Biochemist: The target is thioredoxin: MRIEILGTGCAKCQSLEHVVRETVSNLGLDAEIVKVNDINDIIEYGAVMTPALVVNGEVKSSGRVPPKEEMEQLLSDQK

The starting design is a 75-residue minibinder: SPDYEEHYRWVNRELRKVSIRRIEKYIRNLHKEIRRVRRMIAEAAEEDEYLEEALRFLIMLLNLAKEILRDARNQ

Modelled complex:
């Protein structure tokens, strides 16, 4: 599983990273977590706001930090 | 909100550094997101202040991106 965290390093971006890393750890997922701050990559993913969560190349959230329960669902739903 | 203002400044700074083709793609991404948010507002059972604020901000970003595109085309 590849998880990309698109962001500028703002407070919400740091919060998203924290929730992602905590959820991956709690669920025992084998995931590569990468931070992306290059606007070209953000544009190519089809995102418009940060923070954005990309899981296996699909934007799962944009402009917000999903709560833990939603994050668990997003990372458990591999389809 | 402070996060929206920070994102706006970041876009204004970074989007000016990319190709015209990428600016055009960002504008297409914005139109798609604006349509999505407008649909969410229309489908909401009651007014949702968070969705309304998001829509206003997306429109501000769209206007900014169009300004950046015009500036890039004039260089």
């Amino acid at each position: 599983m590849r998880i990309e965290i698109l962001g500028t390093g703002c407070a919400k971006c740091q919060s998203l990273e924290h929730v992602v890393r905590e959820t991956v750890s709690n669920l025992g997922l084998d995931a590569e977590i990468v931070k992306v701050n290059d606007i070209n990559d953000i544009i190519e993913y089809g995102a418009v706001m940060t923070p954005a969560l990309v899981v296996n190349g699909e934007v799962k959230s944009s402009g917000r930090v999903p709560p833990k329960e939603e994050m668990e669902q997003l990372l458990s739903d591999q389809k | 909100s402070p996060d929206y203002e920070e994102h706006y400044r970041w876009v204004n700074r970074e989007l000016r550094k990319v190709s015209i083709r990428r600016i055009e793609k960002y504008i297409r991404n914005l139109h798609k997101e604006i349509r999505r948010v407008r649909r969410m507002i229309a489908e909401a059972a009651e007014e949702d202040e968070y969705l309304e604020e998001a829509l206003r901000f997306l429109i501000m970003l769209l206007n900014l991106a169009k300004e950046i595109l015009r500036d890039a085309r004039n260089q």

Where do they meet?

Structural biologist: All structures and changes in binding here are computed predictions, with no measurement to confirm them. The target offers a hydrophobic patch, with I39, I42 and I43 on a helix and V48 and M49 on a loop. Its polar K12, N40, E44 and T50 lie nearby. The binder faces this surface mainly through its first two helices. Each mutant is compared with the template, the best design so far.

Biochemist: What happens with D to H at position 3 and Y to D at position 26?

Structural biologist: Binder D3 forms a salt bridge with target K12, while Y26 rests against target I43 and V48 and hydrogen-bonds to the V48 backbone. The modelled interaction gets much weaker. No reliable pose emerges, plausibly because a charge pair is lost and a carboxylate faces hydrophobic surface.

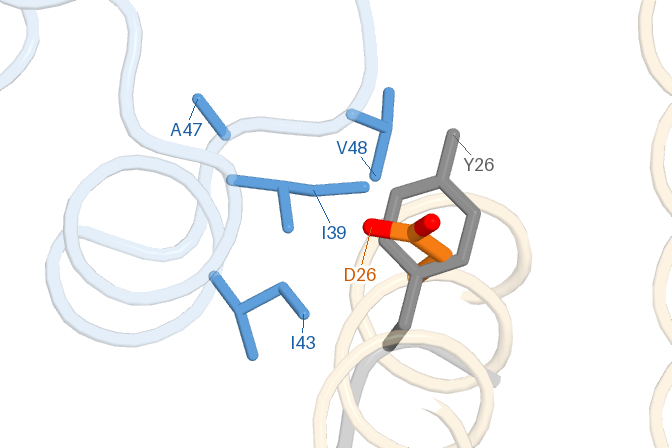
Y to D at position 26 near target I43 and V48, with the old side chain gray, the new one orange and target residues blue. Throughout, dashed lines are the polar contacts of just the one model drawn; the discussion ignores those that don't recur across predictions.

Biochemist: And H to T at position 7, R to K at 22 and Y to L at 26?

Structural biologist: H7 touches target V48, M49 and T50, R22 bonds to target N40 and E44, and Y26 spans target I43 and V48. This mutant's modelled interaction is far weaker. Its placement is uncertain, and no single mutation can be blamed.

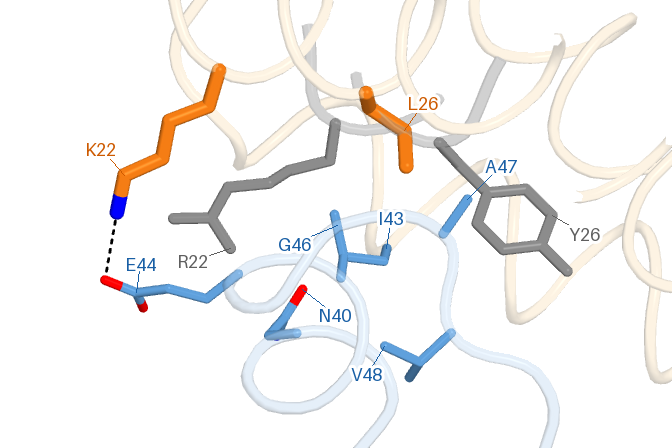
Y to L at position 26 and R to K at 22, near target N40, I43, E44 and V48.

Biochemist: What about L to R at position 15 and L to G at 58?

Structural biologist: L15 leans on target I39, and L58 grazes target V48 and M49. The modelled interaction weakens sharply, leaving no dependable pose. Arginine probably suits that hydrophobic contact poorly, and glycine may destabilize the binder's third helix.

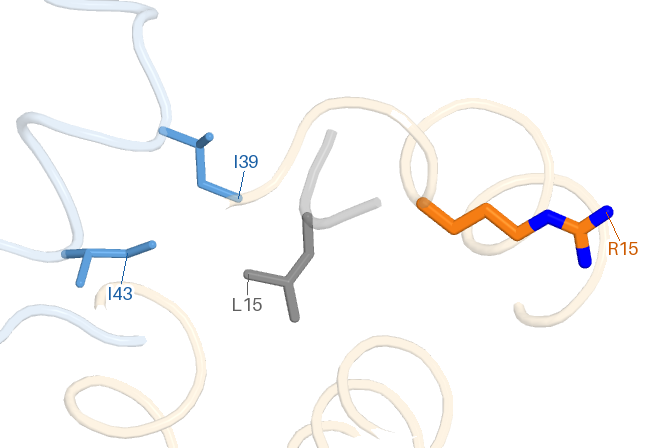
L to R at position 15, near target I39 and I43.

Biochemist: And V to Y at position 18?

Structural biologist: V18, in a binder loop, brushes target I39, N40 and I43. This mutation alone makes the modelled interaction much weaker. The binder cannot be placed reliably, perhaps because the ring needs more room than the loop offers.

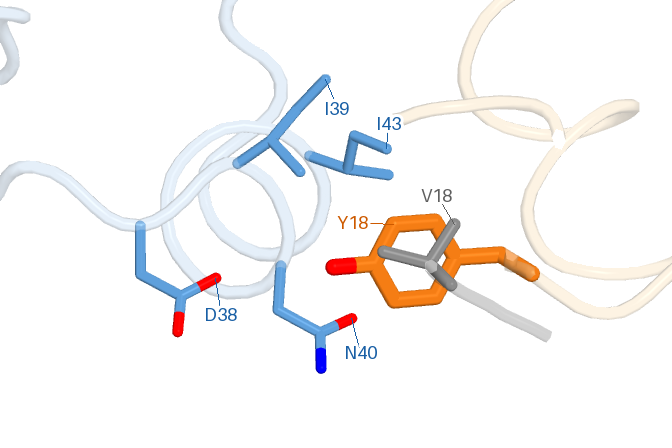
V to Y at position 18, near target I39, N40 and I43.

Biochemist: How about Y to V at position 26 and N to L at 29?

Structural biologist: Both original residues hydrogen-bond to the target backbone, Y26 at V48 and N29 at I43. The modelled interaction becomes far weaker. V26 still touches target I43, and L29 meets target G46 and V48, but both hydrogen bonds vanish. Hydrophobic contact apparently cannot replace them.

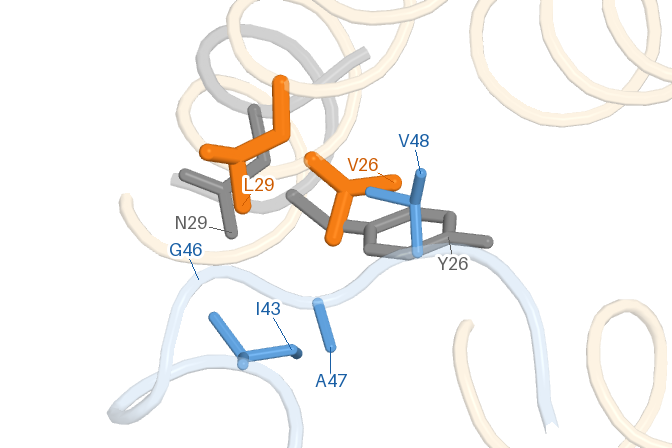
N to L at position 29 and Y to V at 26, near target I43, G46 and V48.

Biochemist: What of V to L at position 11 and R to M at 22?

Structural biologist: V11 has no steady contact, while R22 hydrogen-bonds to target N40 and pairs with target E44. The modelled interaction gets stronger, making this the template. L11 grazes target I39, and M22 lies across target N40, I43 and E44. Binder R21 takes over the salt bridge, though H7 loses target T50. Methionine's nonpolar packing may help, but neither mutation is tested alone.

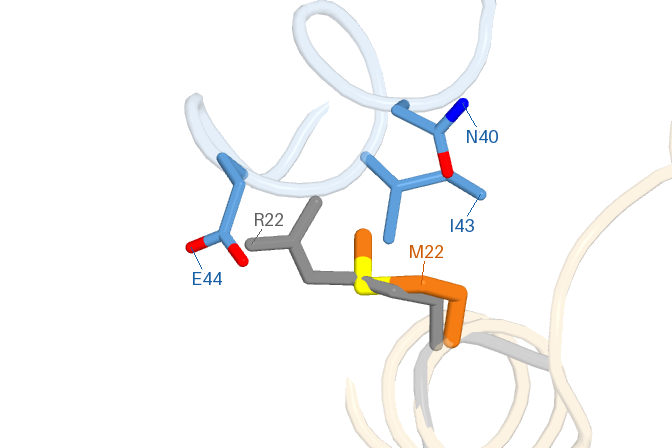
R to M at position 22, near target N40, I43 and E44.

Biochemist: And H to F at position 7, M to L at 22 and Y to L at 26?

Structural biologist: H7 and Y26 both bond to the target's V48 backbone, and M22 covers its N40, I43 and E44. A much weaker modelled interaction results. L22 keeps those contacts, but F7 has no steady partner, L26 retains only target I43, and binder N29 loses its hydrogen bond. Every mutant lacking Y26 has suffered badly, which suggests the tyrosine matters.

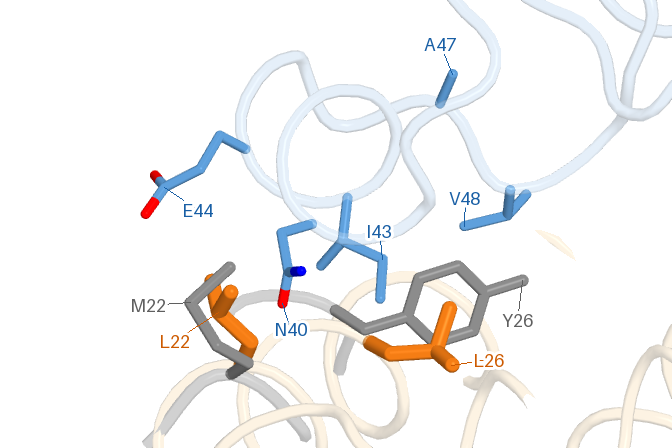
M to L at position 22 and Y to L at 26, near target N40, I43, E44 and V48.

Biochemist: What about L to Y at position 15 and L to I at 61?

Structural biologist: L15 sits against target I39, and L61 skims target V48 and M49. The modelled interaction weakens greatly. Neither replacement holds a contact, and binder R21 loses its salt bridge, although Y4 reaches target M49. Leucine's shape may fit better at either position.

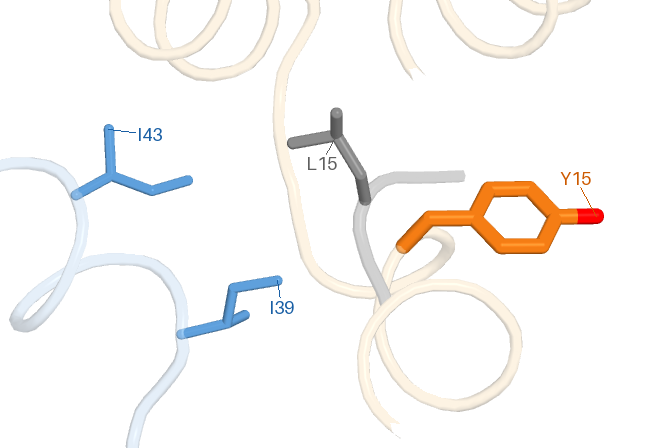
L to Y at position 15, near target I39 and I43.

Biochemist: And E to P at position 14 with V to D at 18?

Structural biologist: In the template, E14 touches target I39 and V18 touches target N40. The modelled interaction is far weaker, without a trustworthy pose. Proline probably disrupts the first helix, and aspartate brings charge to the hydrophobic patch's edge.

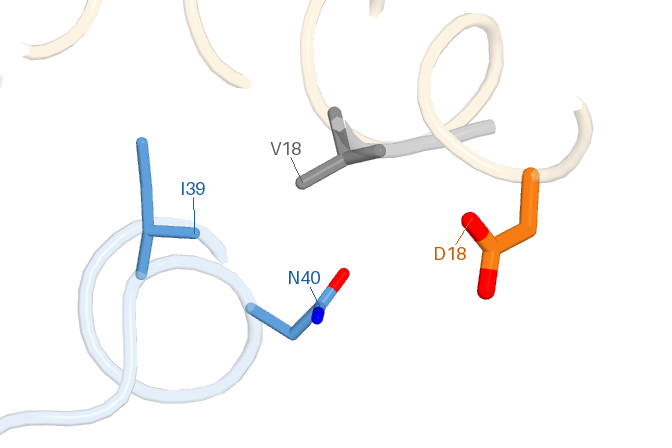
V to D at position 18, near target I39 and N40.

Biochemist: What does H to F at position 7 do alone?

Structural biologist: H7 bonds to the target's V48 backbone and touches its M49. The modelled interaction strengthens, and this mutant becomes the template. F7 gives up the hydrogen bond but nestles against target V48, M49 and T50, so a nonpolar ring seems to suit this loop. The earlier loss involving F7 probably reflects its companion mutations.

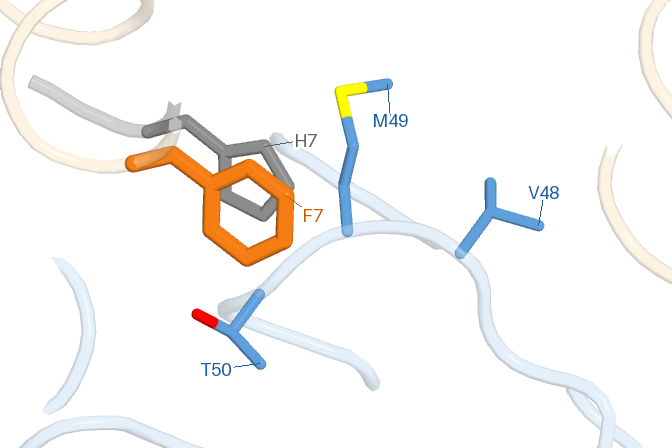
H to F at position 7, near target V48, M49 and T50.

Biochemist: And N to H at position 29?

Structural biologist: N29 bonds to the target's I43 backbone and touches its G46. The modelled interaction is essentially unchanged, so the template stays. H29 keeps both contacts and adds packing against target I43, while binder K25 pairs with target E44. These additions bring no evident benefit.

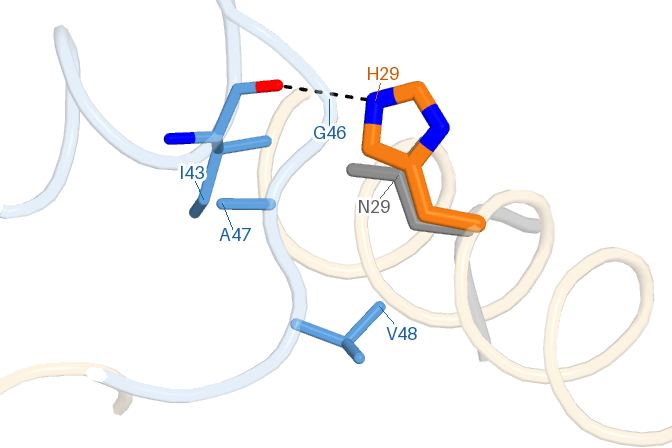
N to H at position 29, near target I43 and G46.

Biochemist: How about R to K at position 21?

Structural biologist: R21 forms a salt bridge with target E44. The modelled interaction holds about level, and the template keeps arginine. K21 has no steady contact, suggesting that this bridge contributes little.

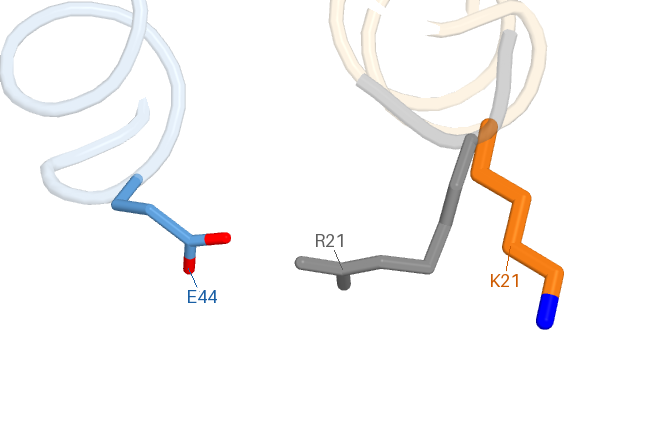
R to K at position 21, near target E44.

Biochemist: What about N to H at position 29, H to R at 31 and A to L at 54?

Structural biologist: N29 meets target I43 and G46, whereas H31 and A54 lack steady contacts. The modelled interaction gets stronger, and all three mutations enter the template. H29 behaves as before, R31 has no steady partner, and binder L54, Y4 and L58 gain contact with target M49. Since H29 alone changes little, enclosing that methionine is the likeliest explanation, though L54 is not tested separately.

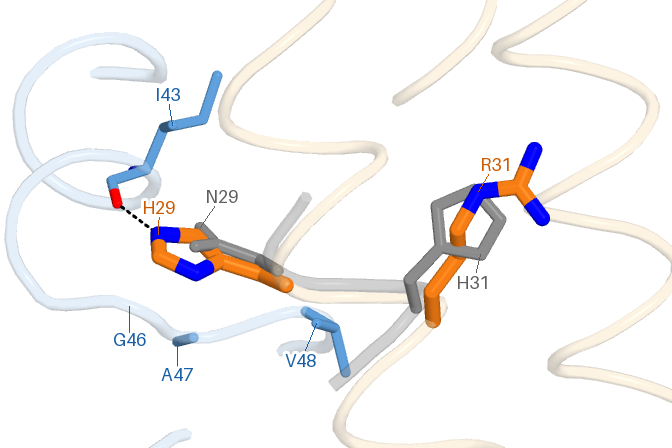
N to H at position 29 and H to R at 31, with target I43, G46 and V48.

Biochemist: And D to R at position 3, W to R at 10 and H to E at 29?

Structural biologist: D3 pairs with target K12, W10 covers target T8, I39 and I42, and H29 bonds to the target's I43 backbone. The modelled interaction turns much weaker. R3 puts positive charge beside target K12, R10 loses the ring's contacts, and E29 touches only target G46. Repulsion and lost packing probably both contribute.

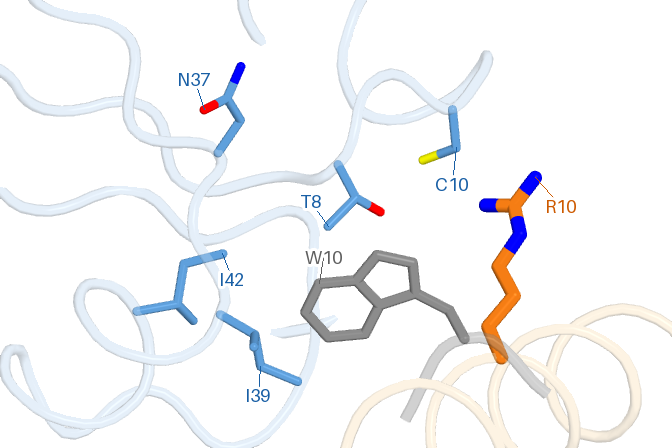
W to R at position 10, near target T8, I39 and I42.

Biochemist: What of D to W at position 3, E to W at 14 and L to W at 30?

Structural biologist: The originals contact target K12, I39 and V48, respectively. Here the modelled interaction is far weaker. No convincing pose appears, so crowding by the large rings and loss of the salt bridge remain guesses.

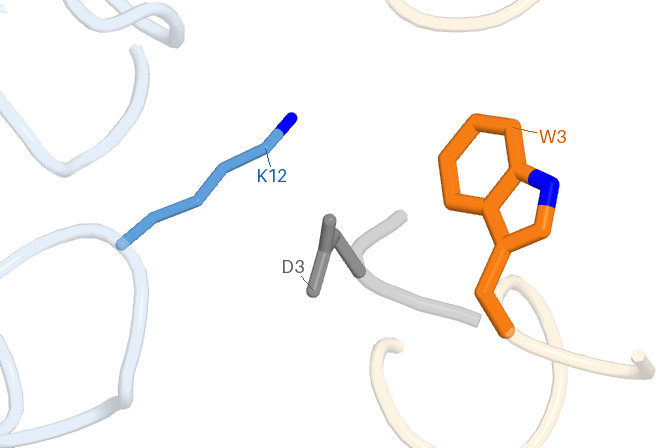
D to W at position 3, near target K12.

Biochemist: And F to Y at position 7, M to E at 22 and H to N at 29?

Structural biologist: F7 covers target V48, M49 and T50, M22 spans target N40, I43 and E44, and H29 meets target I43 and G46. The modelled interaction gets weaker. Y7 keeps its packing and adds a bond to the target's V48 backbone, and N29 retains its hydrogen bond. E22 rests only on target I43 and sits near the target's negative E44, making repulsion a plausible cause.

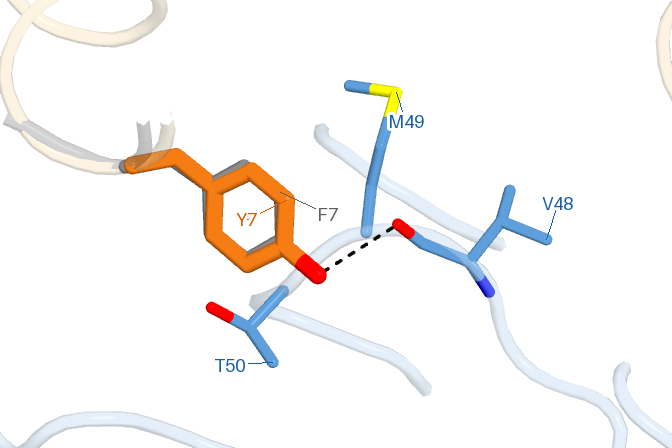
F to Y at position 7, near target V48, M49 and T50.

Biochemist: How about F to V at position 7, L to M at 30 and F to I at 57?

Structural biologist: F7 lies along the target loop, where L30 touches target V48 and F57 touches target M49. Together the mutations weaken the modelled interaction. M30 keeps its contact, but V7 reaches only target M49, I57 merely grazes it, and binder Y4 and L54 lose it. New contacts elsewhere apparently cannot make up for the two rings.

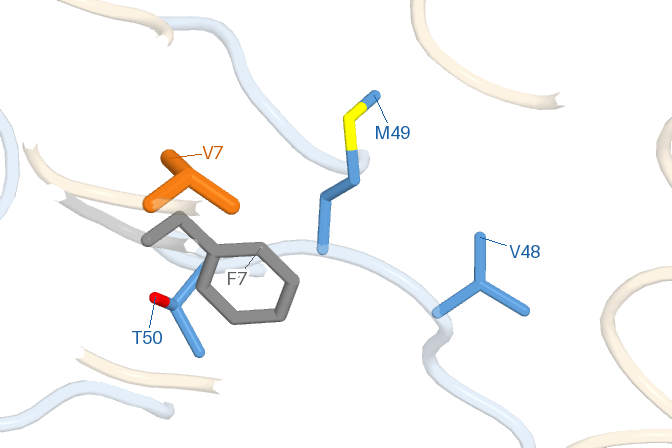
F to V at position 7, near target V48, M49 and T50.

Biochemist: And F to H at position 7 with H to N at 29?

Structural biologist: F7 contacts target V48, M49 and T50, and H29 contacts target I43 and G46. The modelled interaction comes out weaker. H7 bonds to the target's T50 backbone but loses its V48, while N29 keeps the hydrogen bond to target I43 without the packing. Reduced nonpolar contact may be responsible.

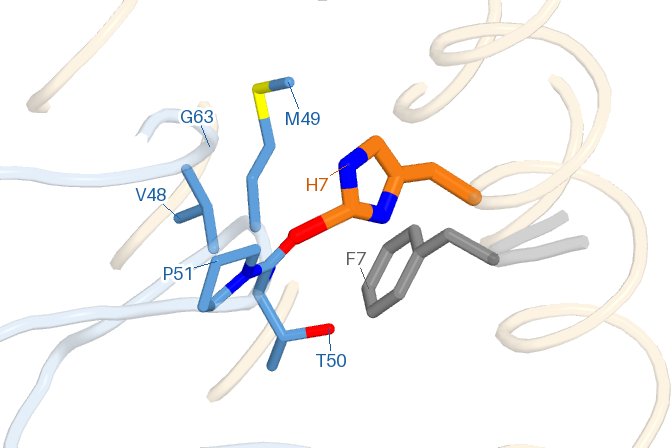
F to H at position 7, near target V48, M49, T50 and P51.

Biochemist: What does F to H at position 7 do alone?

Structural biologist: F7 again starts against target V48, M49 and T50. With histidine, the modelled interaction weakens. H7 still touches target M49 and T50, but trades packing on target V48 for a backbone hydrogen bond. This isolates position 7 and suggests that hydrophobic coverage is worth more there than the bond.

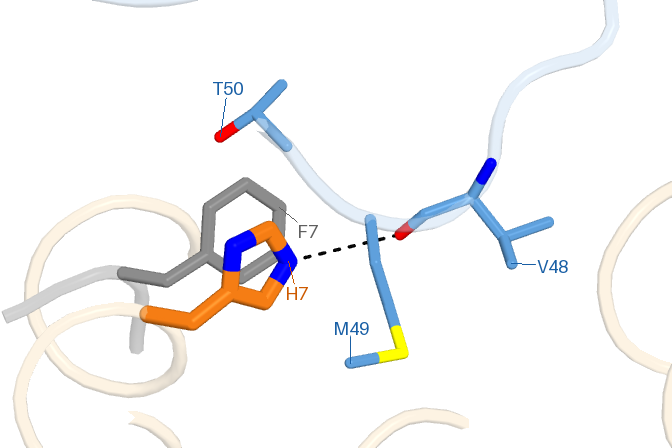
F to H at position 7, near target V48, M49 and T50.

Biochemist: Which design is best overall?

Structural biologist: It is the template carrying F7, L11, M22, H29, R31 and L54. Its modelled interaction is much stronger than the starting design's, and its interface is predicted with confidence. Its sequence is: SPDYEEFYRWLNRELRKVSIRMIEKYIRHLRKEIRRVRRMIAEAAEEDEYLEELLRFLIMLLNLAKEILRDARNQ

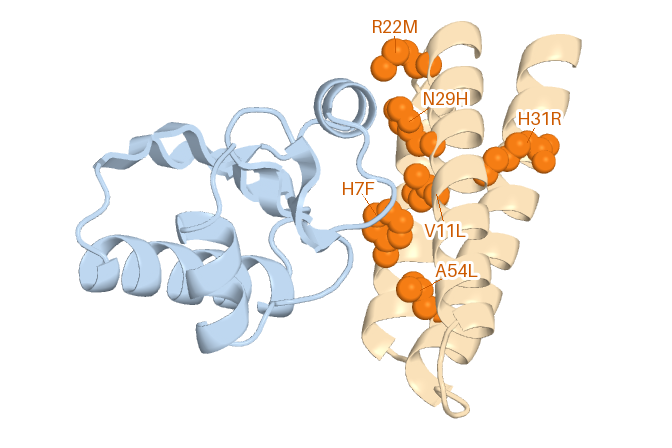
The final complex, with the target pale blue, the binder pale orange and side chains that differ from the start as orange spheres.

Biochemist: So what does this target want from a binder?

Structural biologist: The predictions favor hydrophobic coverage of the target's V48 and M49, with phenylalanine at binder position 7, supported by Y4, L30, L54, F57 and L58. Around the target's I39 and I43, they favor a large aromatic at binder position 10, compact valine at 18 and nonpolar methionine at 22. Binder Y26 and either histidine or asparagine at 29 supply hydrogen bonds to the target backbone, and an acid at position 3 complements target K12.

They disfavor like charges beside target K12 or E44, charged replacements for the binder's hydrophobic contacts, a bulky ring at 18, proline or glycine within the helices, and losing Y26 or L15. The evidence is clearest at positions 7 and 18, where single mutations change the outcome. The other preferences are inferred from contacts and combined mutations.